# Interface mutations in a minibinder against a Rugamonas rubra DUF4365 domain-containing protein

The starting design was a 63-residue minibinder set against a helical face of the target.

Target sequence: MKNGESILADRLAENLAIMVLTRVPGLQLSRPDRSTGLDFIATLSNHSNGNGDSTVFGVLIKSTMNIEKIVGPDGVVEGNTAASIAKVAQNSTVPAALLVIDLATEEARFGWVPHPAHDFGKHGTSTGQLQTVIATKMELESAITKFRLAQKIGSASTTK

Starting binder: MRISEIIVYLKDGTSLTFKAKSNEEAFSILKELYEAYKAGSFPFGDYPDFDVDDVESVEAKES

Predicted starting complex, target first:
């Protein structure tokens, strides 16, 4: 059962997520169908390279009044929270990212949700772990660039 | 995505609309509402008082 505090907290987290994610120039957010279990779809087109490539990923938001309840000291999300997020991502047709928001400090952390079909998770985590970074503009741009590179490498590896 | 309005729907079927010029202003409005909820109630700008326990839903509307 939702109460007024929970309703307001959800809208506050959602709006902060918009502010954080739109730090990346050209990143567009849209609201997916509720059946997806995702909070947003993010789309970034890189027109400066002139090839028309775009990056599409889902966004899952988790908010808290104390980020240490969700994120460990090394920036890793584990346990039931990580398992719950992975379950939603496994049912998604697009790769997913987690955005963890601390409503008390207005800090945010961003991390890719491990998914067997995307292969980029093998470079930084064991099964059941989700590594996050502080969601600054520079860290978000770096995380998205690494994601794009991993996808291009994966798709190109089938030549023979 | 740009949020242009925060709309508070009350349980009695009425609503309050707060216009926002930016996502930052929309966030400030939501933060004031959230803090007012924790305080129990308050006058909010030029709008009539309402009890935050009377809130049915809140919408962050895109422009």
């Amino acid at each position: 059962m939702k109460n007024g505090e929970s309703i307001l907290a959800d809208r506050l987290a959602e709006n902060l997520a918009i502010m954080v994610l739109t730090r990346v120039p050209g990143l567009q957010l849209s609201r997916p169908d509720r059946s997806t279990g995702l909070d947003f779809i993010a789309t970034l087109s890189n027109h400066s390279n002139g090839n028309g490539d775009s990056t599409v990923f889902g966004v899952l938001i988790k908010s808290t009044m104390n980020i240490e309840k969700i994120v460990g000291p090394d920036g890793v999300v584990e346990g039931n929270t990580a398992a719950s997020i992975a379950k939603v991502a496994q049912n998604s047709t697009v790769p997913a990212a987690l955005l963890v928001i601390d409503l008390a400090t207005e800090e945010a952390r961003f991390g890719w949700v491990p998914h067997p079909a995307h292969d980029f998770g093998k470079h930084g985590t064991s099964t059941g772990q989700l590594q996050t970074v502080i969601a600054t503009k520079m860290e978000l741009e770096s995380a998205i660039t690494k994601f794009r590179l991993a996808q291009k490498i994966g798709s190109a590896s089938t030549t023979k | 995505m740009r949020i242009s309005e925060i709309i508070v729907y009350l349980k009695d079927g009425t609503s309050l609309t707060f216009k926002a010029k930016s996502n930052e202003e929309a966030f400030s409005i939501l933060k004031e509402l959230y803090e007012a909820y924790k305080a129990g109630s308050f006058p909010f700008g030029d709008y009539p008082d309402f009890d935050v326990d009377d809130v049915e839903s809140v919408e962050a509307k895109e422009s």

All structures and effects on binding were computed, not measured.

The binder's first helix laid Phe27, Leu30, Tyr34 and Tyr37 along the target surface running from Gly4 to Met19, while binder Lys31 formed a salt bridge with target Glu106. From the binder's third strand, Val58 met target Ile7, Leu8 and Arg11, and Ala60 and Glu62 held target Arg31. Binder Met1 and Ile3 lay against target Ile18. Each mutant was made from and compared with the parent sequence, meaning the best design up to that point.

## 1. E24N

E24N was predicted to have no effect on affinity. In the binder's first helix, Glu24 only grazed target Met19, as did asparagine, so the charge probably mattered little at this edge. The parent sequence was kept.

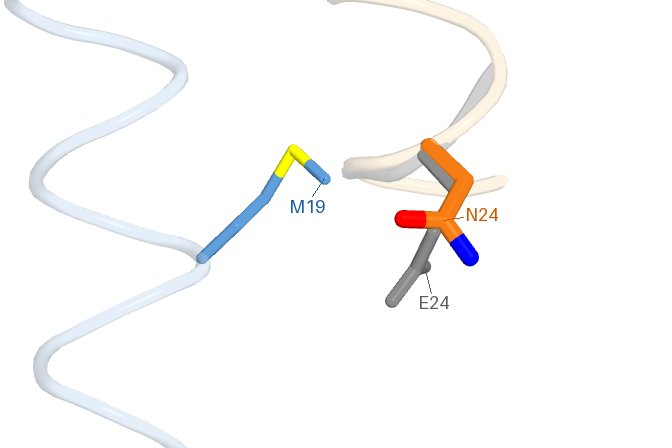
E24N beside target Met19, with the old side chain in gray, the new one in orange and the target in blue. The close-ups each come from a single predicted structure, whose polar contacts are dashed; the text goes by what most predictions agree on, which may be fewer bonds.

## 2. K38R

When K38R was modelled, the complex was essentially unaffected. Both basic side chains, farther along the same helix, merely brushed target Glu5 and Met65. Binder Tyr34 gained contact with target Met65 without evident benefit, and the mutation was dropped.

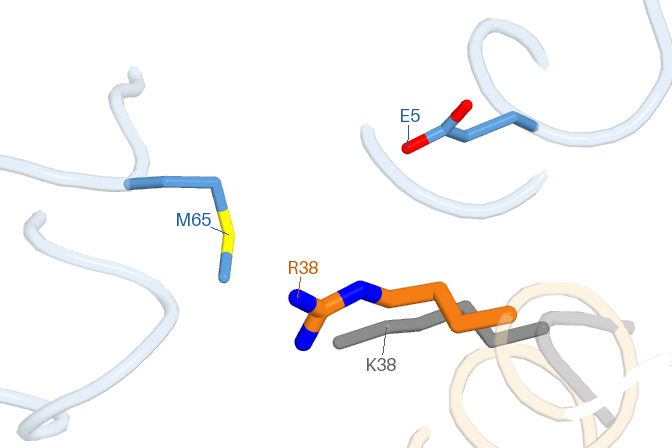
K38R with target Glu5 and Met65.

## 3. E56D and E62Y

Together, E56D and E62Y were expected to lower affinity sharply and were discarded. Both lay in the binder's third strand. Asp56 lost a marginal contact with target Ile7. Tyr62 hydrogen-bonded to target Glu14 and Arg31 and leaned on Ile18, but gave up the salt bridge to that arginine. The new contacts may have been a poor substitute for the charge pair, although neither mutation was tested alone.

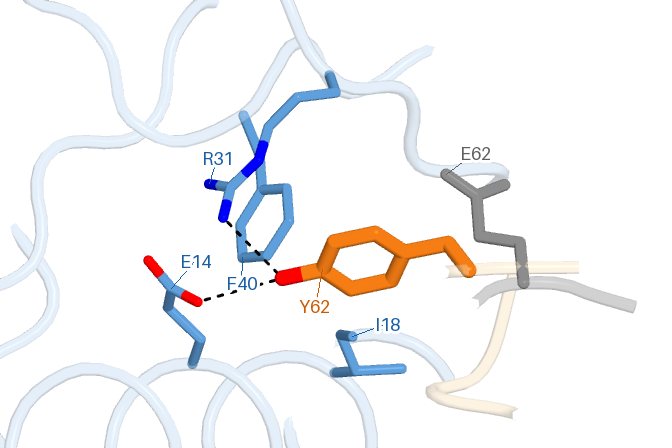
E62Y with target Glu14, Ile18, Arg31 and Phe40.

## 4. V55I

The predicted effect of V55I on binding was an improvement. In a binder loop, Val55 had scarcely reached target Ile7, whereas isoleucine rested against both Ile7 and Leu8. The extra carbon probably let it bury more of this hydrophobic patch. The mutant became the parent sequence.

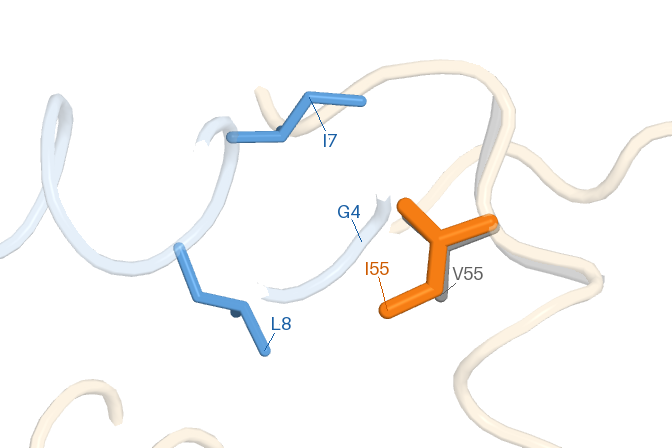
V55I with target Gly4, Ile7 and Leu8.

## 5. I3D and F27P

Per the model, I3D with F27P probably lowered affinity greatly. Binder Asp3 no longer held the loop's contact with target Ile18, and binder Met1 lost several of its own. Pro27 retained target Asn15, Leu16 and Met19 but lost Leu12 and Glu106. A charge beside a hydrophobic residue and a proline in a helix were both plausible liabilities. Neither was kept.

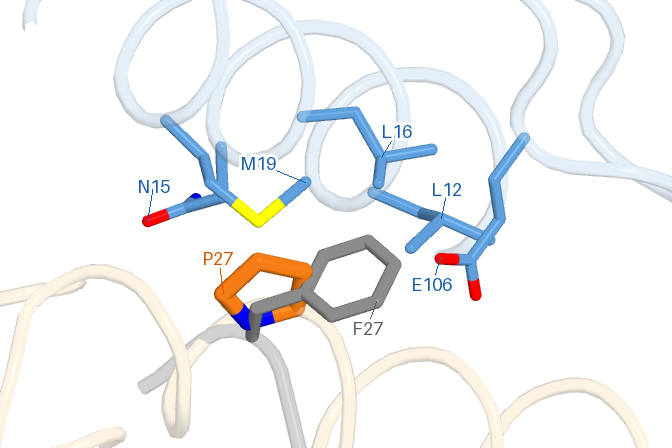
F27P with target Leu12, Asn15, Leu16, Met19 and Glu106.

## 6. N23Y and F27H

The mutant carrying N23Y and F27H seemed no different as a binder in the model. In the first helix, Tyr23 kept the backbone hydrogen bond to target Asn15 and added contact with Ile18, which binder Ile3 lost. His27 gave up target Leu12 and Asn15 but hydrogen-bonded to Glu106. Gains and losses may have cancelled, and the parent sequence stood.

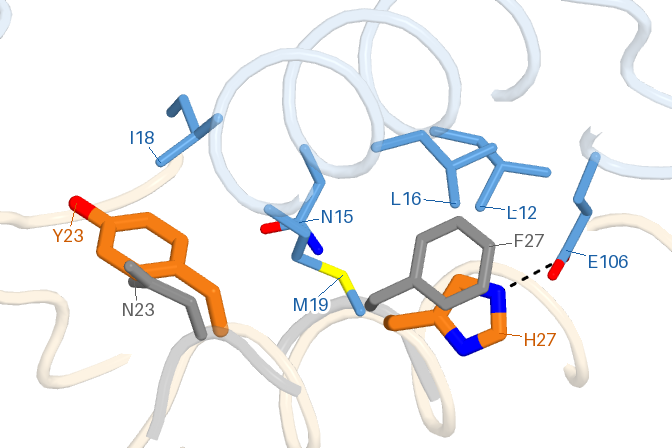
N23Y and F27H with target Leu12, Asn15, Leu16, Ile18, Met19 and Glu106.

## 7. F27Y

No change in affinity was expected from F27Y. Tyrosine preserved the phenylalanine's contacts and added a hydrogen bond to target Glu106, while binder Asn23 lost its backbone bond to target Asn15. This apparently even exchange was not carried forward.

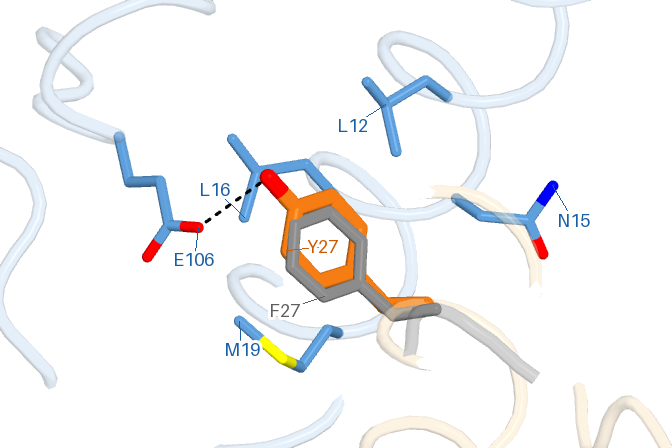
F27Y with target Leu12, Asn15, Leu16, Met19 and Glu106.

## 8. E24Y and F27L

Modelling E24Y with F27L left the complex about as stable as before. Binder Leu27 reached only target Leu16 and Met19, while Tyr24 settled against Met19, which glutamate had only skimmed. An aromatic ring at position 27 thus appeared dispensable, at least alongside Tyr24. The parent sequence was retained.

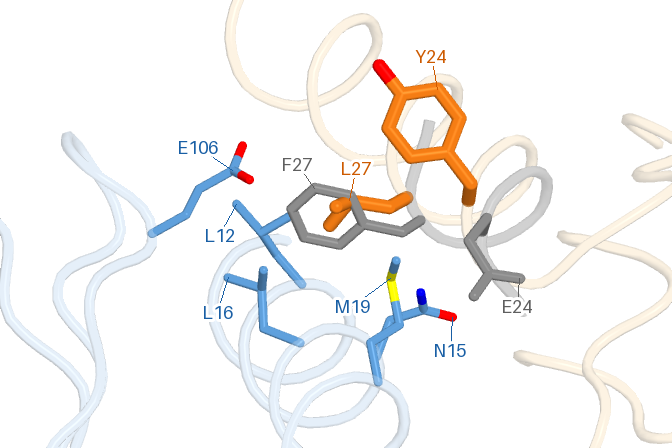
E24Y and F27L with target Leu12, Asn15, Leu16, Met19 and Glu106.

## 9. Y34N

Y34N was expected to reduce affinity severely and was rejected. From the binder's first helix, Tyr34 had covered target Glu5, Leu8, Ala9 and Leu12. Asparagine reached only the two leucines, and binder Asn23 lost its bond to target Asn15. A small polar amide was probably a poor cover for this largely nonpolar surface.

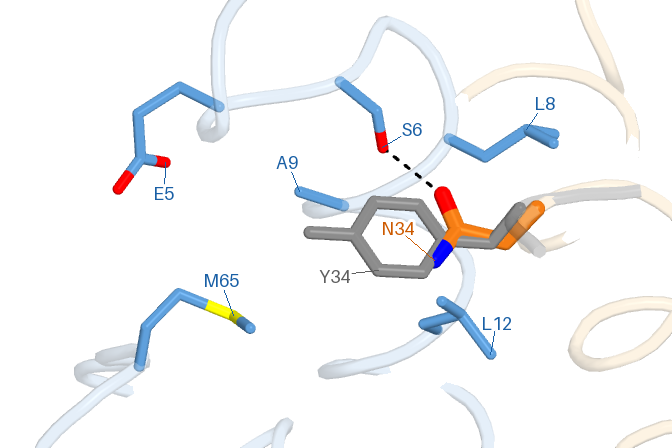
Y34N with target Glu5, Ser6, Leu8, Ala9, Leu12 and Met65.

## 10. F27H and K31S

Against the parent sequence, F27H with K31S brought a large reduction in predicted binding and was discarded. The mutant could not be placed reliably on the target. Histidine had been tolerated in mutant 6, so suspicion fell on binder Ser31, which was too short and uncharged to replace the salt bridge to target Glu106. K31S was not tested alone, however.

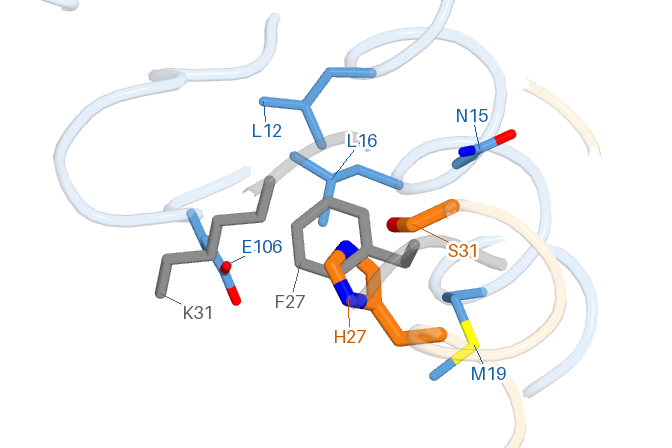
F27H and K31S with target Leu12, Asn15, Leu16, Met19 and Glu106.

## 11. F27H and Y34F

According to the model, F27H with Y34F probably boosted affinity. Binder His27 again traded target Leu12 and Asn15 for a hydrogen bond to Glu106. Binder Phe34 lost target Glu5, kept Leu8, Ala9 and Leu12, and reached Met65, while binder Glu24 closed on target Met19. A ring without a hydroxyl may have suited the nonpolar patch better, but the credit could not be divided. Both mutations entered the parent sequence.

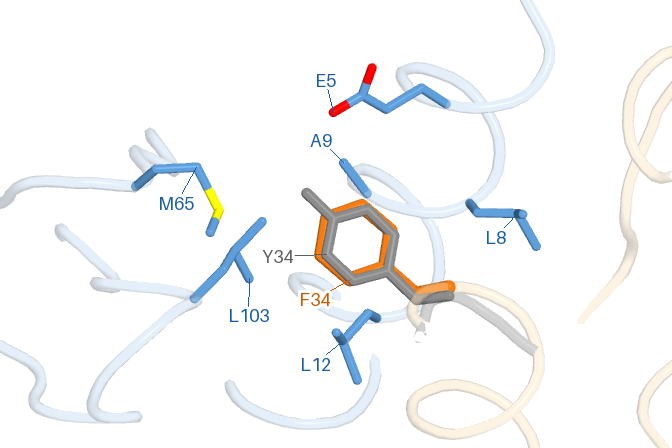
Y34F with target Glu5, Leu8, Ala9, Leu12, Met65 and Leu103.

## 12. H27Y

The H27Y mutant appeared to be a weaker binder when modelled. Tyrosine kept the hydrogen bond to target Glu106 and regained Leu12 and Asn15, but binder Asn23 exchanged its backbone bond to target Asn15 for contacts with Ile18 and Thr22. That bond had also vanished in the neutral mutant 7, so its loss did not fully explain the result. His27 was retained.

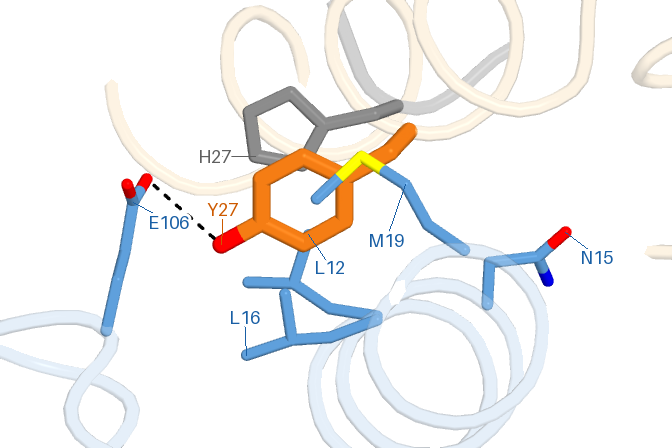
H27Y with target Leu12, Asn15, Leu16, Met19 and Glu106.

## 13. F34R

The predicted effect of F34R on affinity was strongly detrimental, and Phe34 stayed. The binder's ring had lain against target Leu8, Ala9, Leu12 and Met65, and with arginine no dependable binding arrangement emerged. As with Y34N, this hydrophobic site seemed to disfavor a strongly polar replacement.

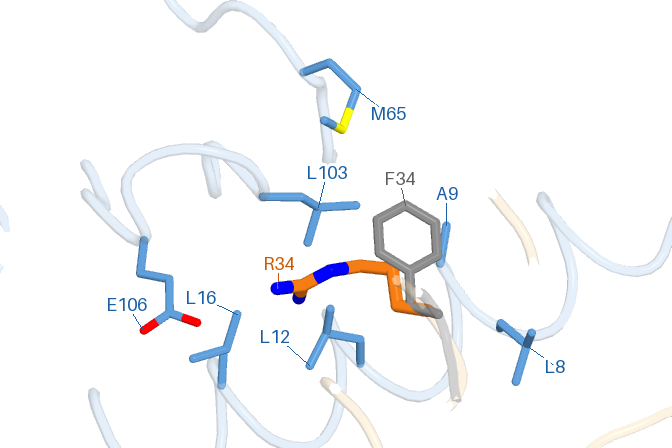
F34R, laid onto the earlier design's pose, with target Leu8, Ala9, Leu12, Leu16, Met65, Leu103 and Glu106.

## 14. L33W

When L33W was modelled, the complex was greatly destabilized. Leu33, in the binder's first helix, had touched target Leu8. Tryptophan made no consistent contact and the binder sat differently, suggesting that the indole was too bulky for the original arrangement. The mutation was dropped.

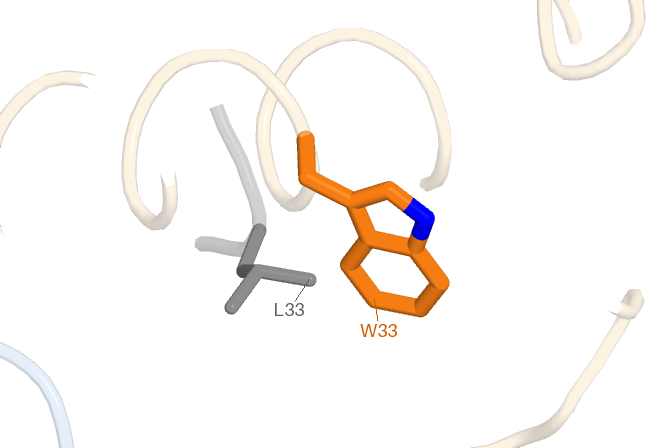
L33W, with the old binder laid onto the new pose and no target residue close enough to draw.

## 15. Y37H

Y37H was expected to leave affinity intact. Binder Tyr37 had spanned target Gly4, Glu5 and Leu8, whereas histidine met only Glu5. The lost contacts apparently contributed little, and the parent sequence was unchanged.

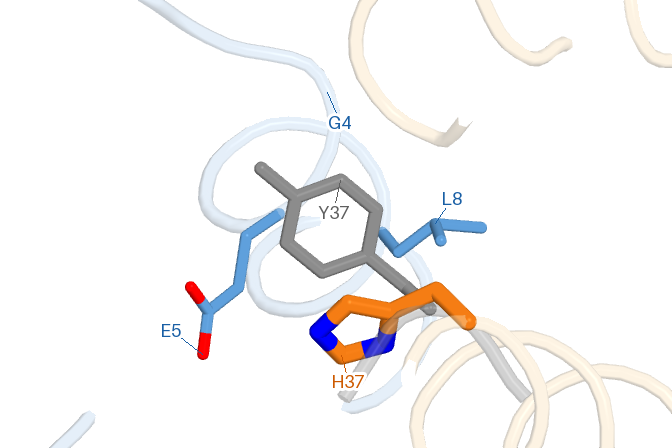
Y37H with target Gly4, Glu5 and Leu8.

## 16. P43T

The computed effect of P43T on binding was neutral. Neither residue in this binder loop touched the target consistently, which probably explained the indifference. Pro43 was kept.

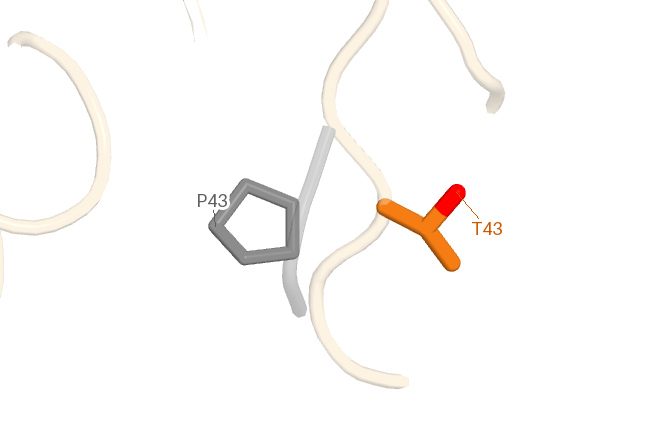
P43T, with the old binder laid onto the new pose and no target residue near enough to show.

## 17. V52K and A60S

Per the model, V52K with A60S probably raised affinity, and both joined the parent sequence. Binder loop position 52 had no lasting target contact before or after. In the third strand, Ser60 kept alanine's backbone hydrogen bond to target Arg31, while binder Glu24 lost contact with target Met19. The contacts did not explain the gain.

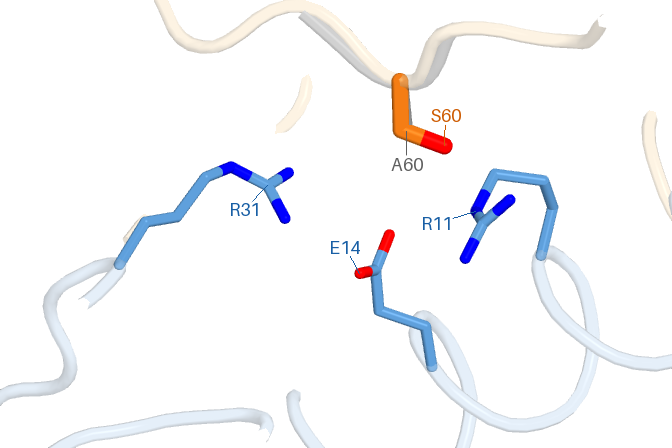
A60S with target Arg11, Glu14 and Arg31.

## 18. K52R and V58E

The mutant carrying K52R and V58E seemed a far weaker binder in the model and was rejected. Its placement on the target was uncertain. Binder Lys52 had lain outside the interface, whereas Val58 had rested against target Ile7 and Arg11. Glutamate beside that isoleucine was the likelier cause, despite the nearby arginine, but the mutations were not separated.

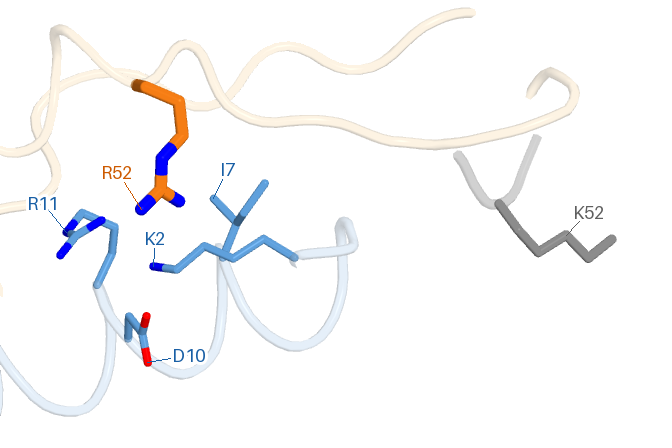
K52R, laid onto the earlier design's pose, with target Lys2, Ile7, Asp10 and Arg11.

## Final design and interface preferences

Mutant 17 was the best design, carrying F27H, Y34F, V52K, V55I and A60S. Its interface was confidently modelled, and its predicted binding was far better than that of the starting design.

Final binder: MRISEIIVYLKDGTSLTFKAKSNEEAHSILKELFEAYKAGSFPFGDYPDFDKDDIESVESKES

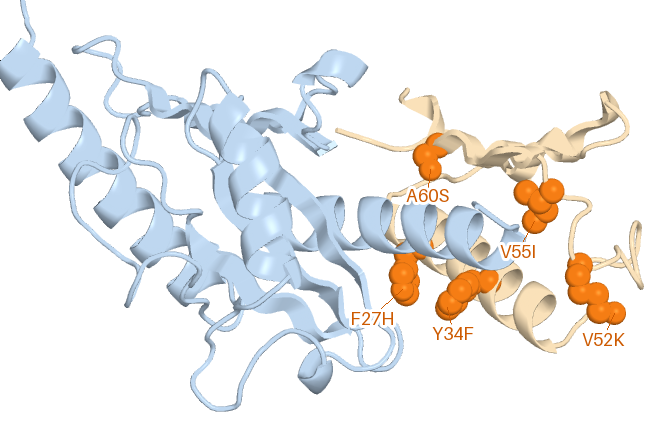
The final complex, with the target in pale blue, the binder in pale orange and side chains changed from the start as orange spheres.

The predictions favored nonpolar cover for target Ile7, Leu8, Ala9 and Leu12. This meant an aromatic ring at binder position 34, isoleucine at 55 and leucine at 33, together with the retained Leu30 and Val58. Binder position 27 accepted several side chains against target Leu16 and Met19, but alongside Phe34, histidine was preferred to tyrosine despite making fewer contacts.

Around this core, the favored designs kept the salt bridges from binder Lys31 to target Glu106 and from binder Glu62 to target Arg31. They also kept backbone hydrogen bonds from binder positions 23 and 60, and Met1 and Ile3 against target Ile18. Binder positions 24, 37, 38 and 43 tolerated the substitutions tried.

The clearest things to avoid were asparagine or arginine at binder position 34 and tryptophan at 33. On the weaker evidence of double mutants, the predictions also disfavored breaking either salt bridge, proline at 27, and acidic side chains at 3 or 58.